Biochemist: The target is an anti-sigma factor from Actinomycetes: MGDPQATNGDLVELSVPASSAYLAVLRTTSAGLGARLGLTLDDIEDLRIAVDEACAMLLPIAQANAHLNCRFQLHDDALEVIVSVAAARTELPARDSFAWTVLSALAGEVYSSIDNGRVTITLRKNRG

The starting nanobody, numbered sequentially like the target, is: EVQLVESGGGLVQAGGSLRLSCVASGITLGSRRQAWYRQPPGNERDWVATIKARVTKYADSVKGRFTVSRDNAKNTLYLQMNSLEPEDTATYYCWDEREQIWGQGTLVTVSS

The two are predicted to dock like this:
């Protein structure tokens, strides 16, 4: 049983071409780190789908030849997945859209930000 | 070839129930996004319900009465329609986001 208070933990960082061909790498890494954190099989499945949806929101707005940068921050009781891309357009679907509904339902805590042309979606999956 | 085929439409009395099916071939529905739409006679196609993974969303006019679900073993999307009203009369279509394809539709007629 881990420490219940959240602390800074390990950070895993990946960069893949912003292409649907590479999303499996992000999904697999998410599952592996979720398992390491002790997420249930249902939570791991939720996380994989949420990561897929977040990437699907970013790919259409990516600059040519951009990379998806993904940071996996391990906390005592959560996995935080921070996905970003250098964007050609900074417009994401409206917050009442089905895409955001999926992220919120599966990840629970979802944030987005835009900074200097870089669009970021942050997901936080708490251990059950 | 990728196809979606709806079935299960028909004539039903108000207050009754129907279950529509949408069988996919050439693709696996999986946990991807699919939706049901309907086109009332003489009107535009309206969104009814969406599903991705275990997450669903419904148009206000059908909340509490309709349920969308998916059976991956049968590669089939369902729409369970309860407490049907004459205003639900329409041709119902399933839609798959990845392939951007529609089925041919199945007609539902709700009589008073």
């Amino acid at each position: 049983m881990g420490d219940p208070q959240a602390t800074n933990g390990d950070l895993v960082e990946l960069s893949v071409p912003a292409s649907s061909a590479y999303l499996a790498v992000l999904r697999t890494t998410s599952a592996g780190l979720g398992a390491r954190l002790g997420l249930t099989l249902d939570d791991i499945e939720d996380l994989r789908i949420a990561v897929d949806e977040a990437c699907a929101m970013l790919l259409p707005i990516a600059q040519a030849n951009a990379h998806l940068n993904c940071r996996f921050q391990l906390h005592d009781d959560a996995l935080e997945v921070i996905v970003s891309v250098a964007a050609a357009r900074t417009e994401l679907p409206a917050r009442d859209s089905f895409a955001w509904t999926v992220l919120s339902a599966l990840a629970g805590e979802v944030y987005s930000s835009i900074d200097n042309g870089r669009v970021t979606i942050t997901l936080r999956k708490n251990r059950g | 070839e990728v196809q979606l085929v709806e079935s299960g439409g028909g004539l039903v009395q108000a207050g009754g129930s129907l279950r529509l099916s949408c069988v996919a071939s050439g693709i696996t529905l999986g946990s991807r996004r699919q939706a049901w739409y309907r086109q009332p006679p003489g009107n535009e196609r309206d969104w009814v319900a969406t599903i991705k993974a275990r997450v669903t969303k419904y148009a206000d006019s059908v909340k509490g009465r309709f349920t969308v679900s998916r059976d991956n073993a049968k590669n089939t999307l369902y729409l369970q329609m309860n407490s049907l009203e004459p205003e639900d009369t329409a041709t119902y279509y399933c839609w798959d986001e990845r392939e951007q394809i529609w089925g041919q539709g199945t007609l539902v007629t709700v009589s008073s």

Structural biologist: All the structures and binding effects here are computed predictions, not measurements.

Biochemist: The first step makes R54→F and T56→S in the binder's CDR2. What happens?

Structural biologist: The variant is predicted to bind far worse, so the starting design remains our reference, the best so far. R54 forms a salt bridge with target D46 and rests against L106, while T56 only grazes target F98. The variant cannot be placed reliably, so its contacts are unknown. Phenylalanine cannot pair with an aspartate's charge, which may explain the loss, though the two edits are not separated.

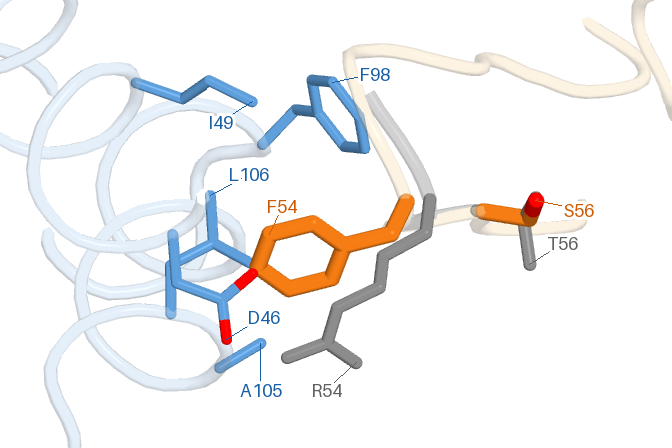
R54→F and T56→S, overlaid on the reference pose near target D46, F98 and L106, with old side chains gray, new ones orange and target residues blue. Dashes in these pictures mark polar contacts in a single prediction; a bond that most other predictions lack is treated as absent in the text.

Biochemist: What about I51→T with K57→Y, in the same loop?

Structural biologist: That pair is expected to reduce affinity and is dropped. I51 has only a marginal contact with target F98, whereas K57 lies against that ring and hydrogen-bonds to the backbone of target D96. Either edit could disturb how the loop meets F98, but the variant's binding geometry is too uncertain to say.

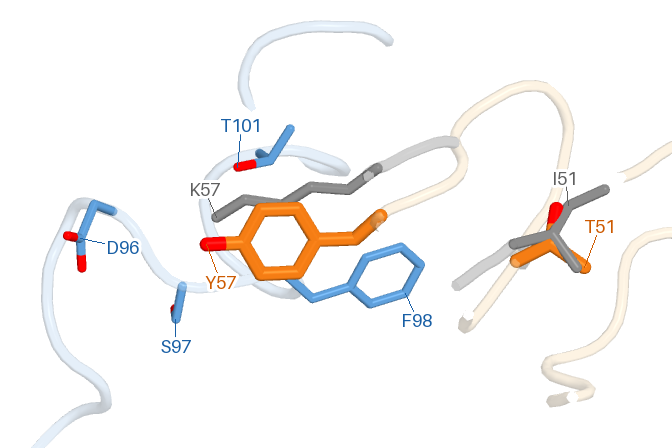
I51→T and K57→Y, with target D96, S97, F98 and T101.

Biochemist: And G30→R with S31→G, in CDR1?

Structural biologist: Together they are predicted to be helpful, and both enter the reference. G30 has no steady contact, while the arginine just reaches target E45. Position 31 brushes target I49 before and after. Elsewhere, binder R54 gains a hydrogen bond to the backbone of target A105. A positive charge near E45 may help, or glycine may let the loop settle differently.

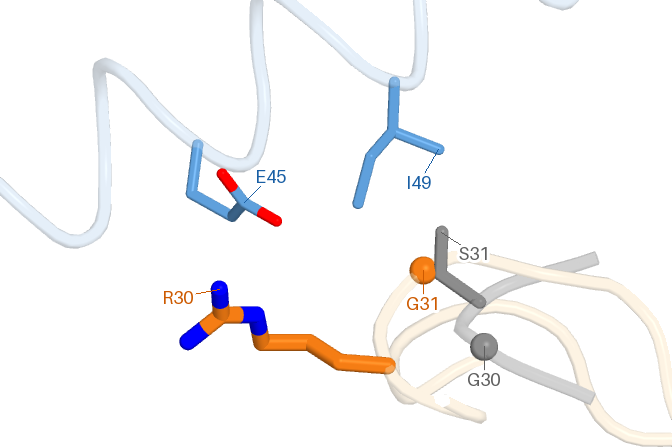
G30→R and S31→G beside target E45 and I49.

Biochemist: How do R54→S and V55→A in CDR2 compare with that reference?

Structural biologist: They are predicted to be harmful, and neither is kept. R54 links to target D46 and the A105 backbone, although it sits near the like charge of target K125. V55 nestles among target F98, T101 and V102. No dependable pose emerges, but shortening both side chains plausibly sacrifices a charge pair and some nonpolar packing.

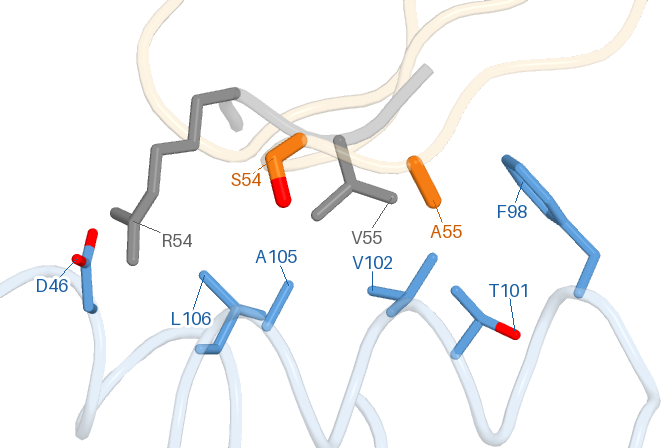
R54→S and V55→A, with target D46, F98, T101, V102 and A105.

Biochemist: Suppose R33→Y in CDR1 accompanies R54→T.

Structural biologist: Predicted binding is much worse, and the reference stands. There, R33 forms a salt bridge with target E53 and leans on F98, while R54 pairs with target D46. The replacements cannot be located with confidence. Both are neutral, so losing two salt bridges to an acidic surface is a reasonable explanation.

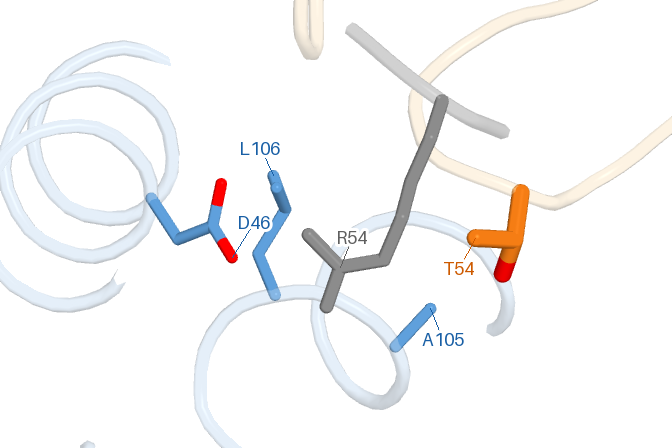
R54→T near target D46, A105 and L106.

Biochemist: What does K52→L do alone, in CDR2?

Structural biologist: It is expected to enhance affinity, and it is carried forward. The lysine contacts target I49, F98 and V102 and forms salt bridges with target D52 and E53. Leucine keeps the hydrophobic contacts and gives up the bridges. My inference is that this site suits an aliphatic side chain: stripping water from a lysine can cost more than its salt bridges repay.

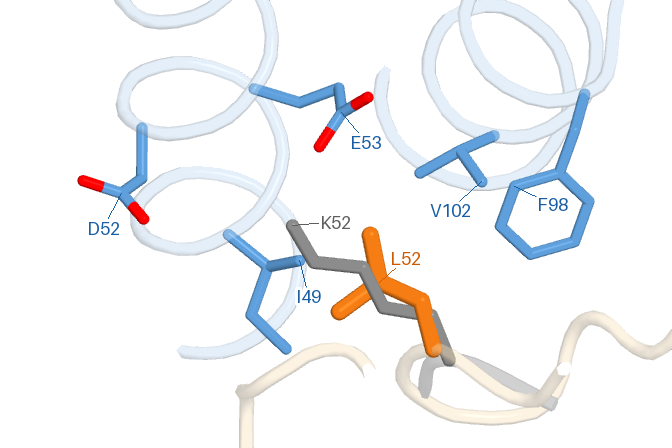
K52→L among target I49, D52, E53, F98 and V102.

Biochemist: And the charge reversal E97→R, in CDR3?

Structural biologist: This design is predicted to bind better and becomes the reference. The glutamate makes no lasting contact with the target, but the arginine forms a salt bridge with target E53. The gain probably comes from that new pairing, perhaps aided by removing a negative charge near an acidic helix.

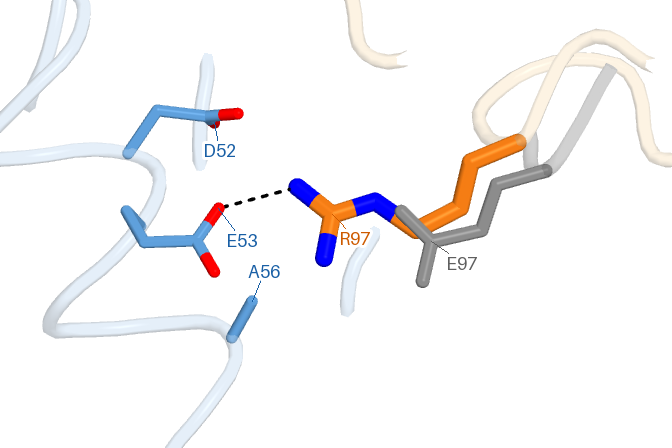
E97→R with target D52, E53 and A56.

Biochemist: Back in CDR2, how does K57→I fare?

Structural biologist: It is predicted to be very harmful, so the reference is unchanged. K57 lies against target F98, and with isoleucine there is no trustworthy pose to inspect. A side chain that branches close to the backbone may fit poorly here, but the contacts do not settle it. An aromatic neighbor is no guarantee that a hydrophobic replacement will suit.

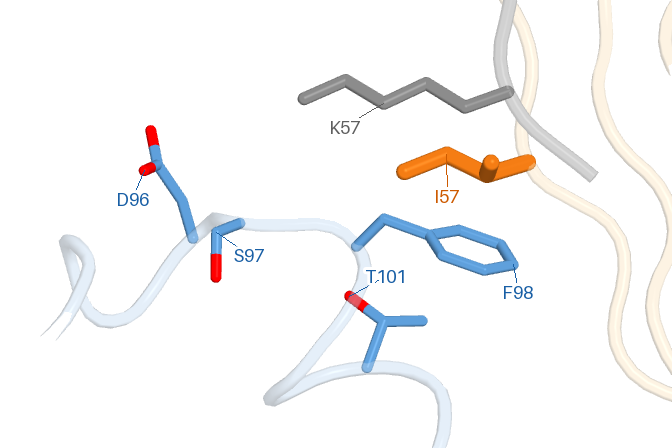
K57→I beside target D96, S97, F98 and T101.

Biochemist: What comes of R30→N with G31→L in CDR1?

Structural biologist: They are expected to reduce affinity sharply and are left behind. In the current reference, R30 has a salt bridge with target E45, which asparagine merely skims. Leucine presses against target E45 and I49, where glycine makes little contact. Binder K57 also gains a hydrogen bond to the target's D96 backbone, while binder A53 loses its packing against target L106. The added contacts apparently do not offset the lost charge pair, or the leucine may crowd the interface.

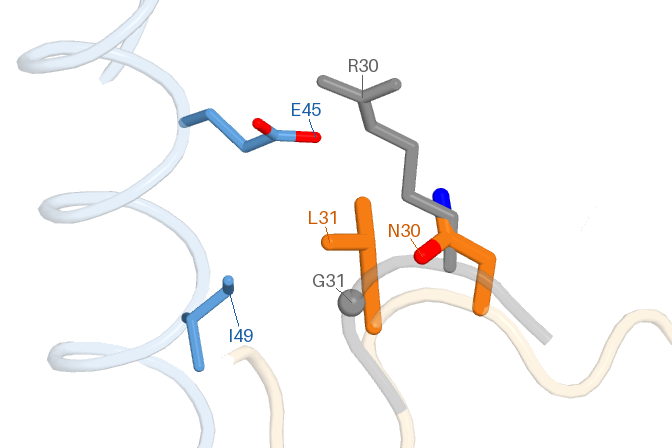
R30→N and G31→L with target E45 and I49.

Biochemist: The next step combines K57→S in CDR2 with E99→D in CDR3.

Structural biologist: That combination is predicted to be helpful, and the reference takes both edits. Serine sits against target F98, as lysine does, and neither acid at binder position 99 has a steady target contact. The contacts do not explain the gain, and neither edit can take the credit alone.

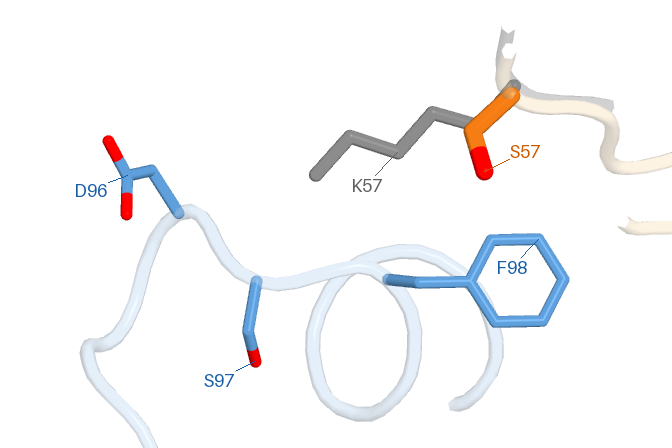
K57→S near target D96, S97 and F98.

Biochemist: How about R30→H in CDR1 and A53→L in CDR2?

Structural biologist: The result is predicted to bind worse, so neither is adopted. Histidine still touches target E45 and hydrogen-bonds to it, but the arginine's salt bridge is gone. Leucine keeps alanine's contact with target L106 and adds I49. A mostly neutral histidine may be a weaker partner for glutamate, or leucine may be too bulky here.

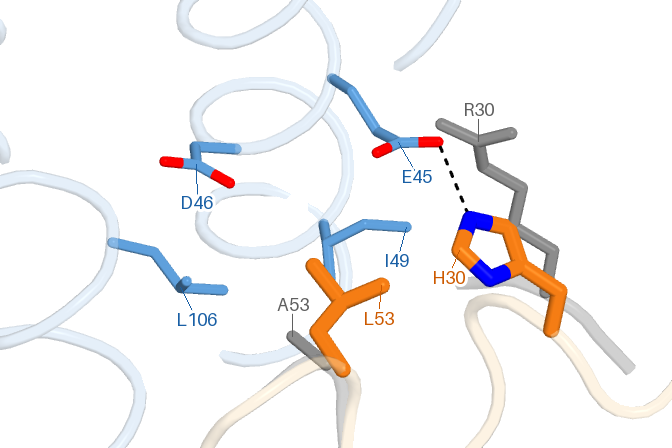
R30→H and A53→L, with target E45, D46, I49 and L106.

Biochemist: What if R54→F is paired with R97→N?

Structural biologist: Affinity is expected to fall steeply, and both arginines stay. Phenylalanine lies against target A105 and L106, but loses the D46 salt bridge and the hydrogen bond to the A105 backbone. In CDR3, asparagine gives up the bridge to target E53 and finds no steady partner. Nonpolar contact seems a poor exchange for these polar links.

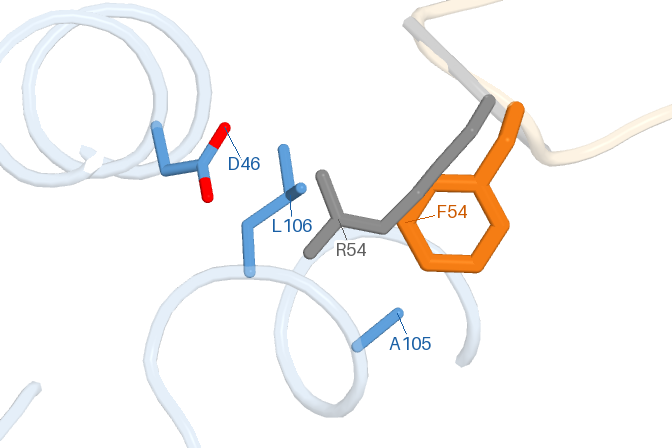
R54→F beside target D46, A105 and L106.

Biochemist: And R54→H with its neighbor V55→I?

Structural biologist: Those edits are predicted to be strongly harmful and are discarded. Histidine only grazes target L106, with neither of the arginine's links to D46 and A105. Isoleucine retains valine's contacts with target F98 and V102, trading T101 for A105 and L106. Since position 55 remains well packed, I suspect the lost arginine, though this step does not isolate it.

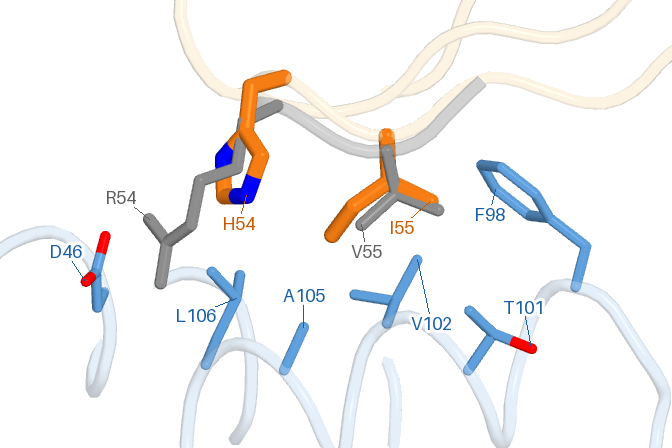
R54→H and V55→I among target D46, F98, T101, V102, A105 and L106.

Biochemist: In CDR1, what is the effect of G31→V and R33→K?

Structural biologist: The variant is predicted to bind much worse, so the reference holds. Lysine preserves the arginine's salt bridge with target E53 and its contact with F98. Valine sits against target E45 and I49, which glycine hardly reaches. No lost contact accounts for the drop. As with the earlier leucine, bulk at position 31 may strain the loop, although lysine could also be an imperfect substitute for arginine's flat, charged group.

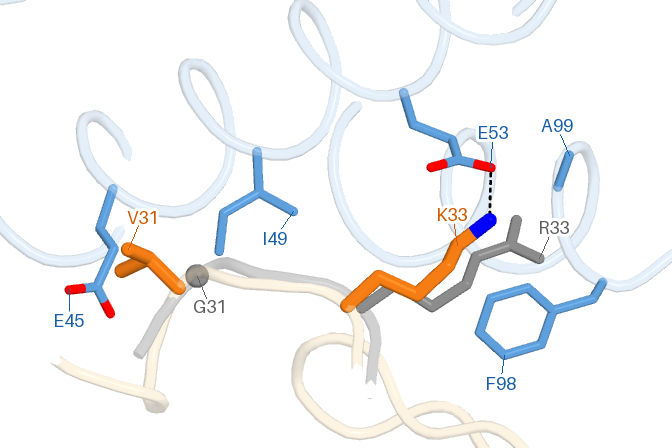
G31→V and R33→K with target E45, I49, E53 and F98.

Biochemist: Where do A53→P and S57→D, both in CDR2, lead?

Structural biologist: They are expected to reduce affinity greatly and are not retained. In the reference, A53 meets target L106 and S57 meets target F98. The variant's placement is unresolved. Proline restricts the backbone and could reshape the loop, while aspartate brings a negative charge toward an aromatic ring and the target's D96. Either might be responsible.

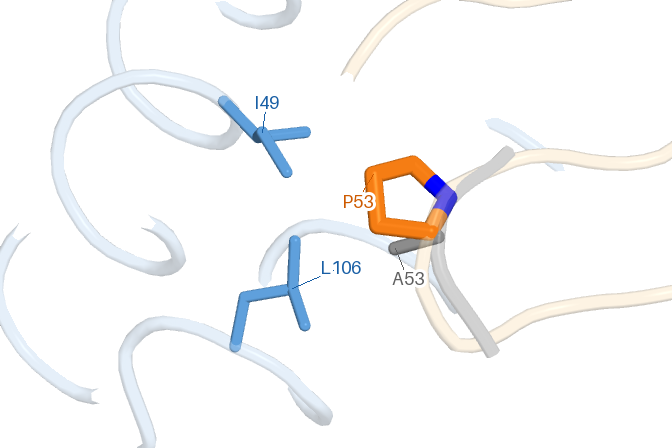
A53→P, overlaid on the reference pose near target I49 and L106.

Biochemist: What about R33→Y in CDR1 with T50→F in CDR2?

Structural biologist: This step is predicted to be very harmful, leaving the reference as it is. Both original residues contact target F98, and R33 also pairs with target E53. There is no reliable model of the new contacts. Tyrosine cannot keep the salt bridge, and two added rings may overcrowd the space around F98.

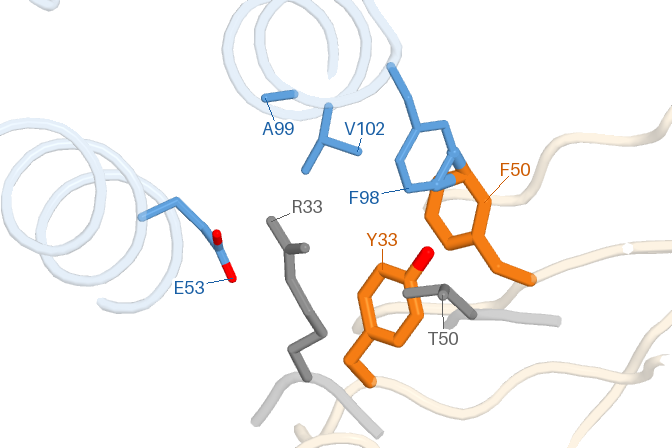
R33→Y and T50→F near target E53, F98, A99 and V102.

Biochemist: And L52→F by itself, in CDR2?

Structural biologist: With phenylalanine, the nanobody is predicted to bind far worse, so leucine stays. L52 fits among target I49, E53, F98 and V102, whereas the variant has no well-defined pose. Lysine is accommodated here and leucine is preferred, which suggests that shape matters alongside hydrophobicity, and that a broad, rigid ring does not fit.

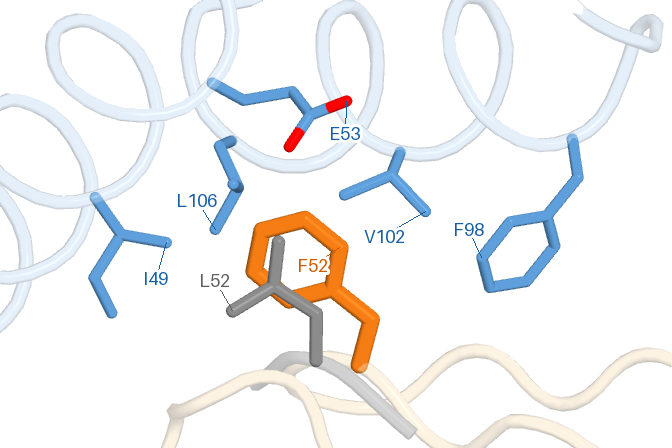
L52→F among target I49, E53, F98, V102 and L106.

Biochemist: Which design is best overall?

Structural biologist: The one carrying G30→R, S31→G, K52→L, K57→S, E97→R and E99→D. It is predicted to bind far better than the start, with a confidently modelled interface. Its sequence is: EVQLVESGGGLVQAGGSLRLSCVASGITLRGRRQAWYRQPPGNERDWVATILARVTSYADSVKGRFTVSRDNAKNTLYLQMNSLEPEDTATYYCWDRRDQIWGQGTLVTVSS

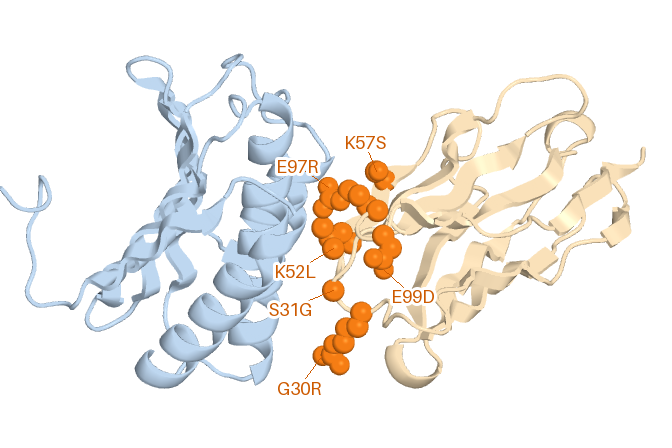
The whole final complex, with the target pale blue, the binder pale orange and side chains that differ from the start as orange spheres.

Biochemist: So what does this target want from a binder?

Structural biologist: The predictions favor compact side chains against its hydrophobic patch, with arginines reaching the nearby acids. CDR2 supplies most of the packing: L52 against target I49, F98 and V102, V55 against target F98, T101 and V102, A53 against target L106, and T50 and S57 against target F98.

For charge pairing, binder R30 meets target E45, R54 meets target D46 while also bonding to the A105 backbone, and R33 and R97 share target E53. Positive charge needs a suitable partner, though: binder R98 sits near the like charge of target R27, with an untested effect.

Leucine at 52 and arginine at 97 have the clearest support, since each is predicted to help as a single edit. Single edits likewise argue against phenylalanine at 52 and isoleucine at 57. More tentatively, from paired edits, the predictions favor keeping the arginines at 30, 33 and 54, glycine at 31 and small residues at 50 and 53, and avoiding extra bulk even where it adds contacts.